# Fitting a nanobody to the charged face of a BAF-like protein

How do you grip a surface where positive and negative charges sit side by side? On this barrier-to-autointegration factor-like protein from Cololabis saira, basic K62 and R81 share the site with acidic E59, D77, E85 and D88, alongside nonpolar P58 and V84. A side chain that suits one neighbor may repel the next.

Target: MADDTKKHRAFVAELMWSKPVTALPGIGEKKLGKNLRTQGFTRASAVLGHFVQMGRDPEKFKKWLKDDIRAKIHQADLCTRALVEWCDAFL

Starting nanobody: QVQLQESGGGLVQAGGSLRLSCAASGRTSNIYVYGWFRQAPGKEREFVAAVDTVGGRTYNADSVKGRFTISRDNAKNTVSLQMNSLKPEDTAVYYCAAARSLRIEEEYYAYWGQGTQVTVSS

The two are predicted to dock like this:
Amino acid sequence: MADDTKKHRAFVAELMWSKPVTALPGIGEKKLGKNLRTQGFTRASAVLGHFVQMGRDPEKFKKWLKDDIRAKIHQADLCTRALVEWCDAFL
Amino acid sequence: QVQLQESGGGLVQAGGSLRLSCAASGRTSNIYVYGWFRQAPGKEREFVAAVDTVGGRTYNADSVKGRFTISRDNAKNTVSLQMNSLKPEDTAVYYCAAARSLRIEEEYYAYWGQGTQVTVSS
Repeated sequence: MADDTKKHRAFVAELMWSKPVTALPGIGEKKLGKNLRTQGFTRASAVLGHFVQMGRDPEKFKKWLKDDIRAKIHQADLCTRALVEWCDAFL
Repeated sequence: QVQLQESGGGLVQAGGSLRLSCAASGRTSNIYVYGWFRQAPGKEREFVAAVDTVGGRTYNADSVKGRFTISRDNAKNTVSLQMNSLKPEDTAVYYCAAARSLRIEEEYYAYWGQGTQVTVSS
């Protein structure tokens, strides 16, 4: 619980560089990280690129996370919020 | 780009209830916060409540906590403010506002409605 909040703050505080997808809030190594890599997303920046390609639309992006990556609602919310906030800070 | 139109204001007795609505149109897909602000005569505009569009997290000013409830209907692009246990000090023009960031502070809202009057009589 505290780690999820700390993870969020760490993610949005700096540029992504080459961070893995598991740096994204809501994305763990064993399920969603693996699913993302299977879909060709190895770095957090690639997931960001996908979010931007979708017009930075949280509804479209959350639907993709839930349907294609098999995220639960809470996981999709955490990831999407982090990307929205990162974009606000750096784009 | 984004137009906001408030409705539901009016005259109500103290202790009563009102429900304000805000219809959003235009390029709303990357609006991340909808908020309600109010301004009483001779006073600065103040924050009332906000809801984000990512997870539906809500925020309330202390003065309305427990009495006002903000909600959003994604399908209709509407935001509502249910106002219960109204007091004369709630009398104000209420404004709907929208932001393209997850910040809820007044300076981040780029789009504002024209306001709706709420008057609470004794």

All structures and binding outcomes here come from computation, not measurement. Residues are numbered sequentially along each chain, not by an antibody scheme. Every change is to the nanobody, and each step is compared with the working design, the best so far.

## CDR1 and CDR2

The first step pairs N30Q in CDR1 with G56D in CDR2. N30 only grazes the target's G55 and R56, and G56 has no steady contact. Predicted binding comes out stronger than for the starting design, and both changes stay. Q30 hydrogen-bonds to the backbone of target G55 and rests against target R56, while D56 finds no partner. Glutamine's longer reach may explain the gain, though the pair is not tested separately.

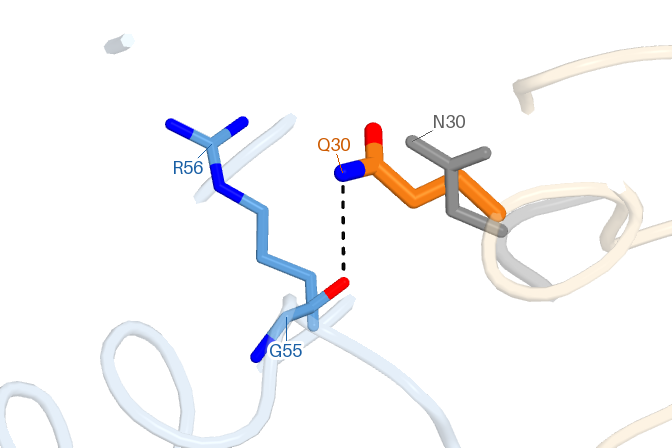
N30Q beside target G55 and R56, with the old side chain gray, the new one orange and target residues blue. The close-ups each come from a single predicted structure, whose polar contacts are dashed; a bond that most other predictions lack is treated as absent in the text.

S29R replaces a serine lying against target D57. Predicted binding weakens. The arginine ends up near target K60, where like charges probably repel.

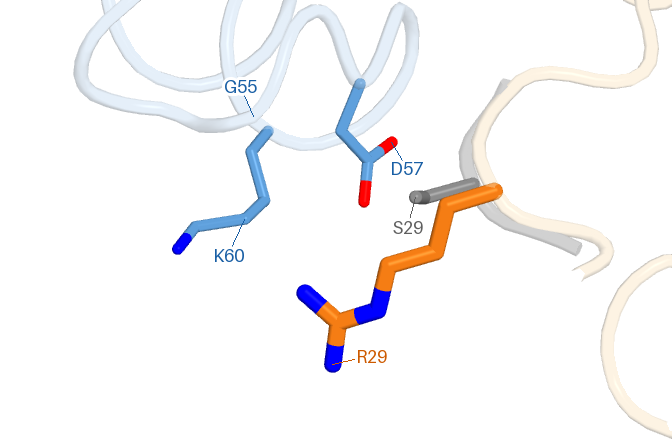
S29R with target G55, D57 and K60.

G55S, in CDR2, changes a glycine that barely reaches target K62, D77 and R81. The prediction is enhanced binding, and the serine stays. It sits against D77 and hydrogen-bonds to R81, suggesting that a small, neutral hydroxyl suits this spot between opposite charges.

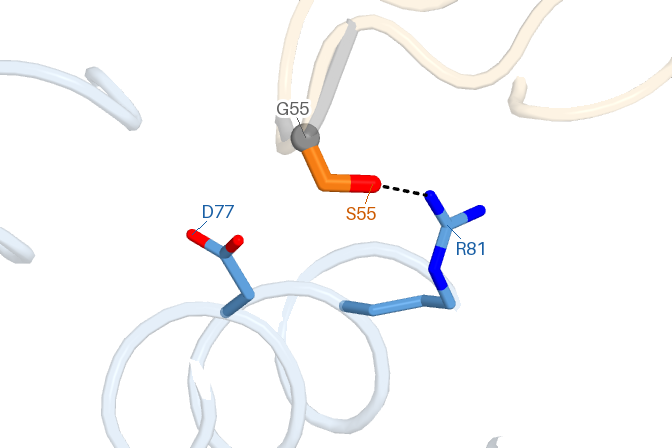
G55S with target D77 and R81.

Next come D52N and R57L. The nanobody's D52 forms a salt bridge with target R81, while its R57 lies near that same positive charge. The modelled complex weakens greatly, with no reliable pose. Losing the bridge may outweigh any relief from repulsion, but either change could be responsible.

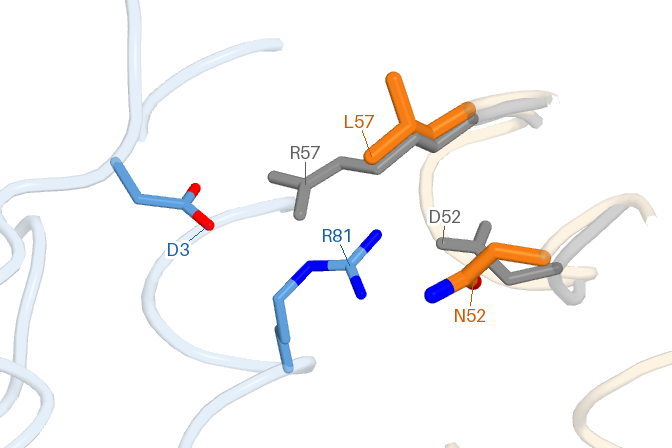
D52N and R57L overlaid on the working design's pose, with target D3 and R81.

S29G and D52E alter the serine against target D57 and the aspartate paired with target R81. Binding is predicted to be weaker than for the working design. G29 hardly touches the target. E52 keeps the salt bridge, but the nanobody's S55 loses its hold on D77 and R81, perhaps because the longer acid rearranges the neighborhood.

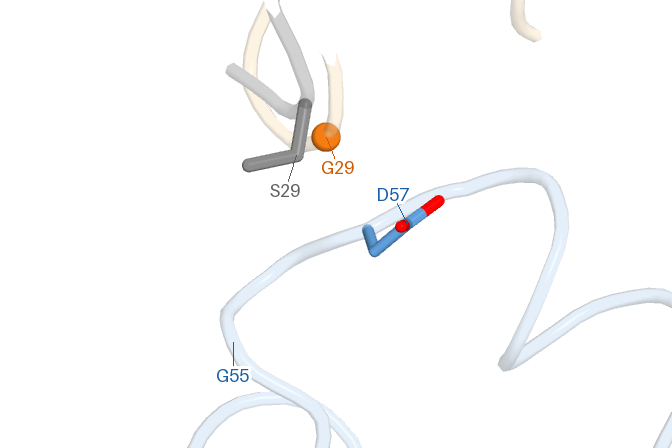
S29G with target G55 and D57.

## CDR3 and its neighbors

S101R and L102P replace a serine that brushes target D88 and a leucine nestled against target R81 and V84. Predicted binding falls sharply, and no dependable pose emerges. Proline could bend the loop and give up leucine's nonpolar contact, or arginine could crowd it.

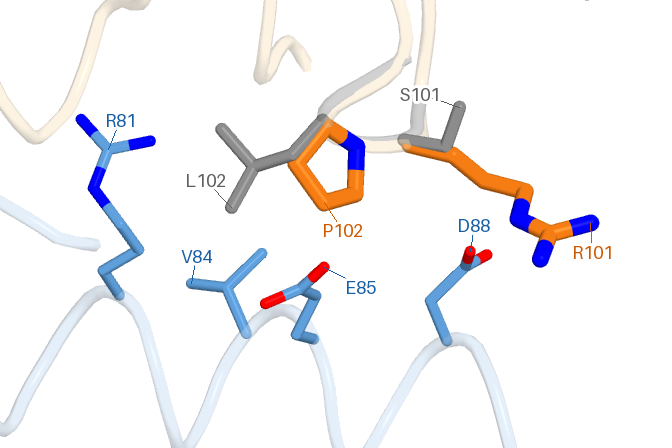
S101R and L102P overlaid on the working design's pose, with target R81, V84, E85 and D88.

V33T in CDR1 and Y108R in CDR3 change residues with no steady target contact. The prediction favors the pair, and both are carried forward. T33 still has no partner, but R108 forms a salt bridge with target D88. The nanobody's S101 now hydrogen-bonds to D88 too, and its R57 pairs with target D4. Better charge matching is a plausible cause, although T33 may contribute indirectly.

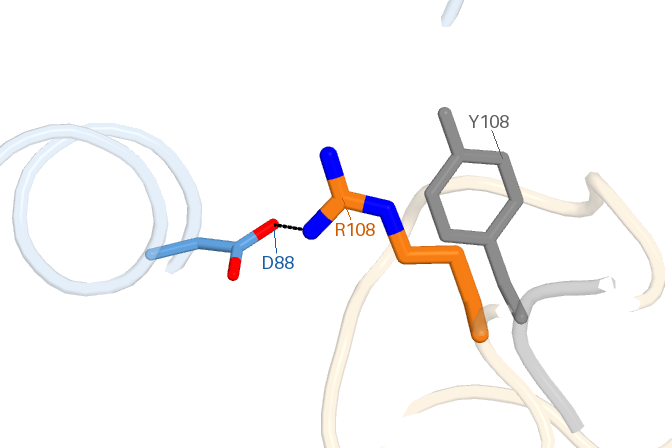
Y108R with target D88.

T53I in CDR2 comes with R103F in CDR3. T53 skims target P58 and E59. R103, which paired with target D88 at the start, now lies against target M1. The computed complex is far weaker and has no trustworthy pose. Both changes put nonpolar groups near acidic parts of the target, which may be costly, but the contacts do not settle the cause.

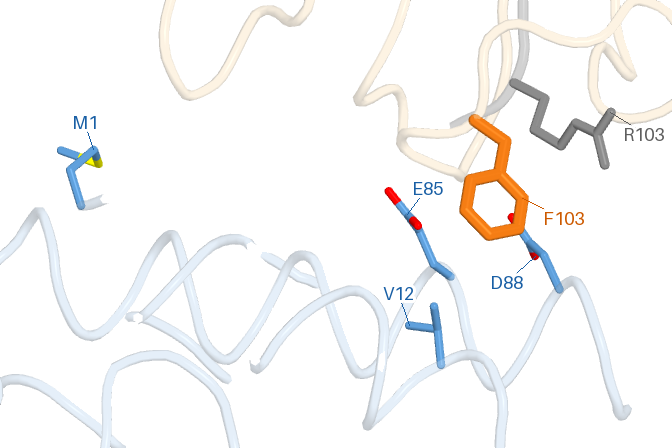
R103F with target M1, V12, E85 and D88.

## Around the target's R81

S55D puts an acid in place of the serine touching target D77 and R81. Predicted binding comes out below the working design's. D55 makes a salt bridge with R81 but also presses against negative D77. The nanobody's V54 loses target P58, and its R57 loses target D4. Repulsion and these losses apparently cost more than the bridge earns.

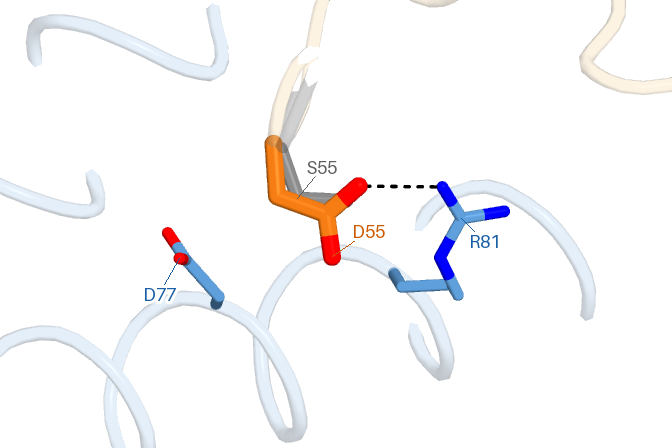
S55D with target D77 and R81.

Q30T and S55G shorten the glutamine bonded to the target's G55 backbone and remove the serine hydroxyl bonded to target R81. Binding weakens in the model. T30 still touches target R56, but both hydrogen bonds are gone, as is the nanobody R57's bridge to target D4. This fits the earlier gain from serine, without isolating Q30's share.

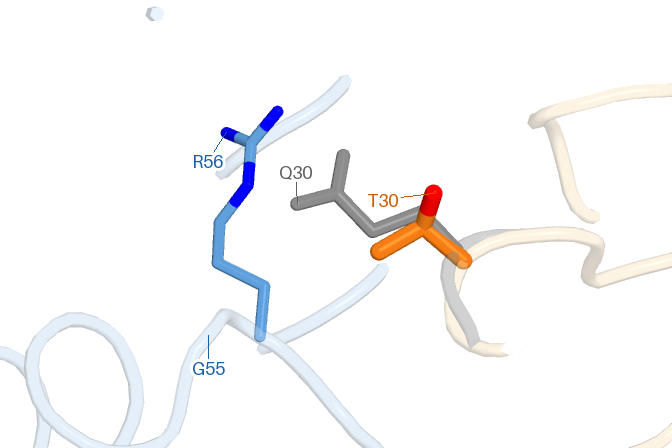
Q30T with target G55 and R56.

V54E and R57N come next. V54 sits against target P58, T80 and R81, its backbone hydrogen-bonded to K62, while R57 bridges to target D4 and leans on R81. The forecast is greatly reduced binding, with no credible pose. Glutamate probably fits valine's partly nonpolar seat poorly, and asparagine cannot make a salt bridge.

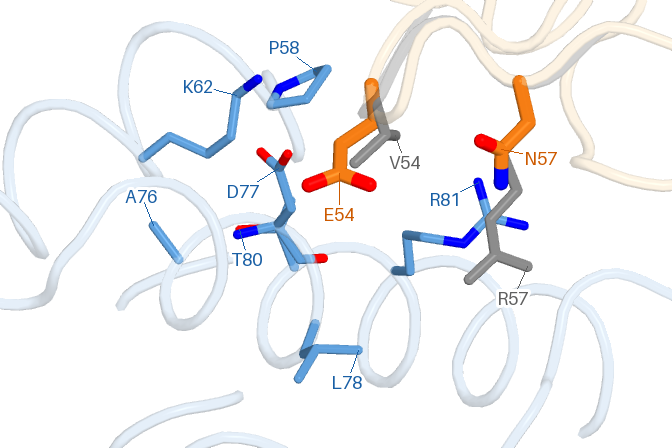
V54E and R57N overlaid on the working design's pose, with target P58, K62, A76, D77, L78, T80 and R81.

R57N returns with L102D, altering the bridge to target D4 and the leucine against target R81 and V84. The predicted complex is much weaker, and its pose is uncertain. A charge against V84 is likely unfavorable. Every replacement of R57 or L102 has fared badly, though always alongside another change.

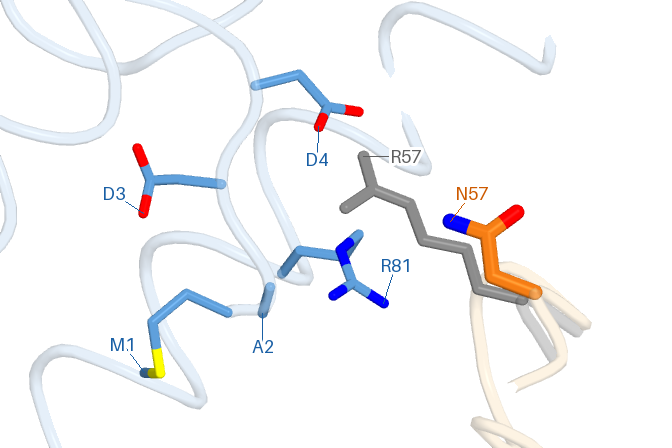
R57N overlaid on the working design's pose, with target M1, A2, D3, D4 and R81.

## Across CDR3 and CDR2

A110G trims a CDR3 alanine with no steady target contact. Predicted binding is about equal to the working design's, so alanine stays. Glycine makes no lasting contact either, which probably explains the indifference.

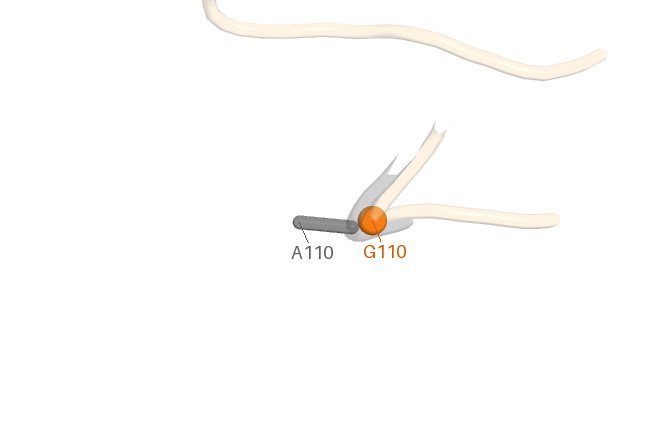
A110G, with no target residue near enough to draw.

D52N and R108E change the residues bridging to target R81 and D88, respectively. Computed binding drops steeply, leaving no reliable pose. Asparagine gives up the charge that pairs with R81, and glutamate would face D88 with a like charge. Either could undo the fit.

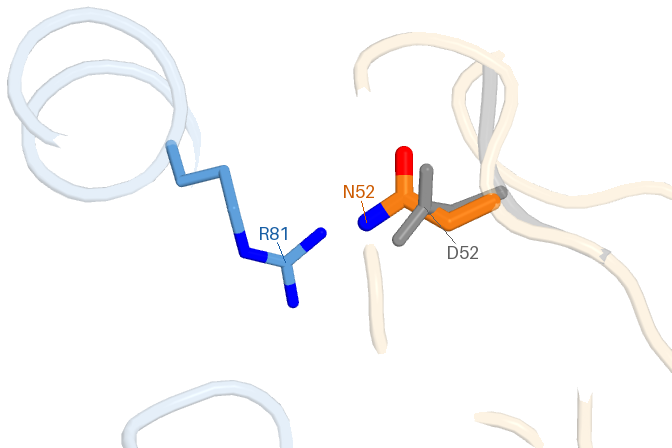
D52N overlaid on the working design's pose, with target R81.

V54I and S55L enlarge the valine against target P58, T80 and R81 and the serine against target D77 and R81. The model calls for far weaker binding. I54 keeps its backbone bond to K62 but trades T80 for V84. L55 touches D77 and R81 without a hydrogen bond. Covering those charges with a greasy group may be the penalty, though isoleucine could share the blame.

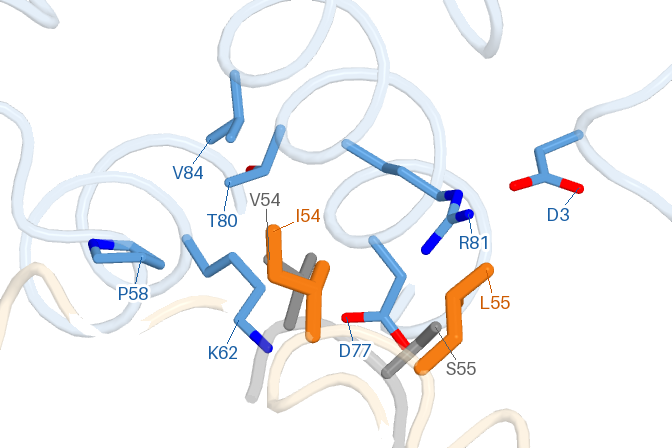
V54I and S55L with target D3, P58, K62, D77, T80, R81 and V84.

E106R reverses a CDR3 charge that has no steady target partner. The predicted complex holds about as before, and the working design is unchanged. R106 also finds no partner, and a new touch between the nanobody's R57 and target D3 brings no clear benefit.

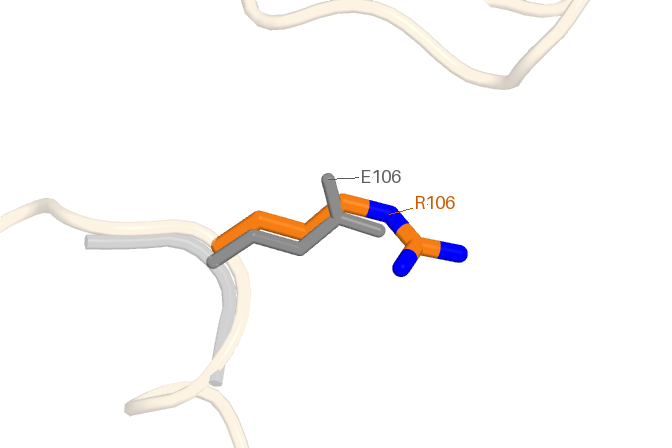
E106R, with no target residue near enough to draw.

## What this target wants

The best design carries N30Q, V33T, G55S, G56D and Y108R. It is predicted to bind far better than the starting nanobody, with moderate confidence in the modelled interface.

Final nanobody: QVQLQESGGGLVQAGGSLRLSCAASGRTSQIYTYGWFRQAPGKEREFVAAVDTVSDRTYNADSVKGRFTISRDNAKNTVSLQMNSLKPEDTAVYYCAAARSLRIEEERYAYWGQGTQVTVSS

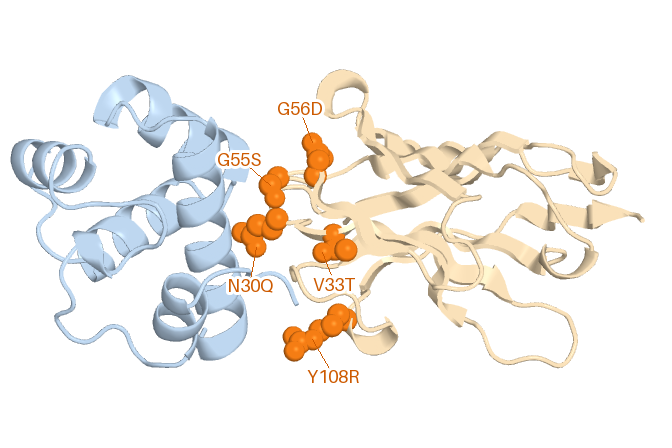
The whole final complex, with the target pale blue, the nanobody pale orange and the changed side chains as orange spheres.

The predictions favor a binder that meets target R81 with a short acid at position 52 and a small, neutral hydroxyl at 55. They favor arginines at 57 and 108, facing target D4 and D88, with S101 also bonding to D88. Nanobody Y32, V54 and L102 cover the nonpolar surface around target P58 and V84, while S29 and Q30 meet the target's G55 to D57 loop. Only the preferences at 29 and 55 rest on single changes, so the others are less certain.

The predictions argue against arginine at 29, near target K60, and against an acid at 55, beside target D77. More tentatively, they discourage extra bulk at 54 and 55, charges at 54 or 102, and giving up the charges at 52, 57, 103 or 108. On this mixed surface, a new charge has to suit its neighbors as well as its partner.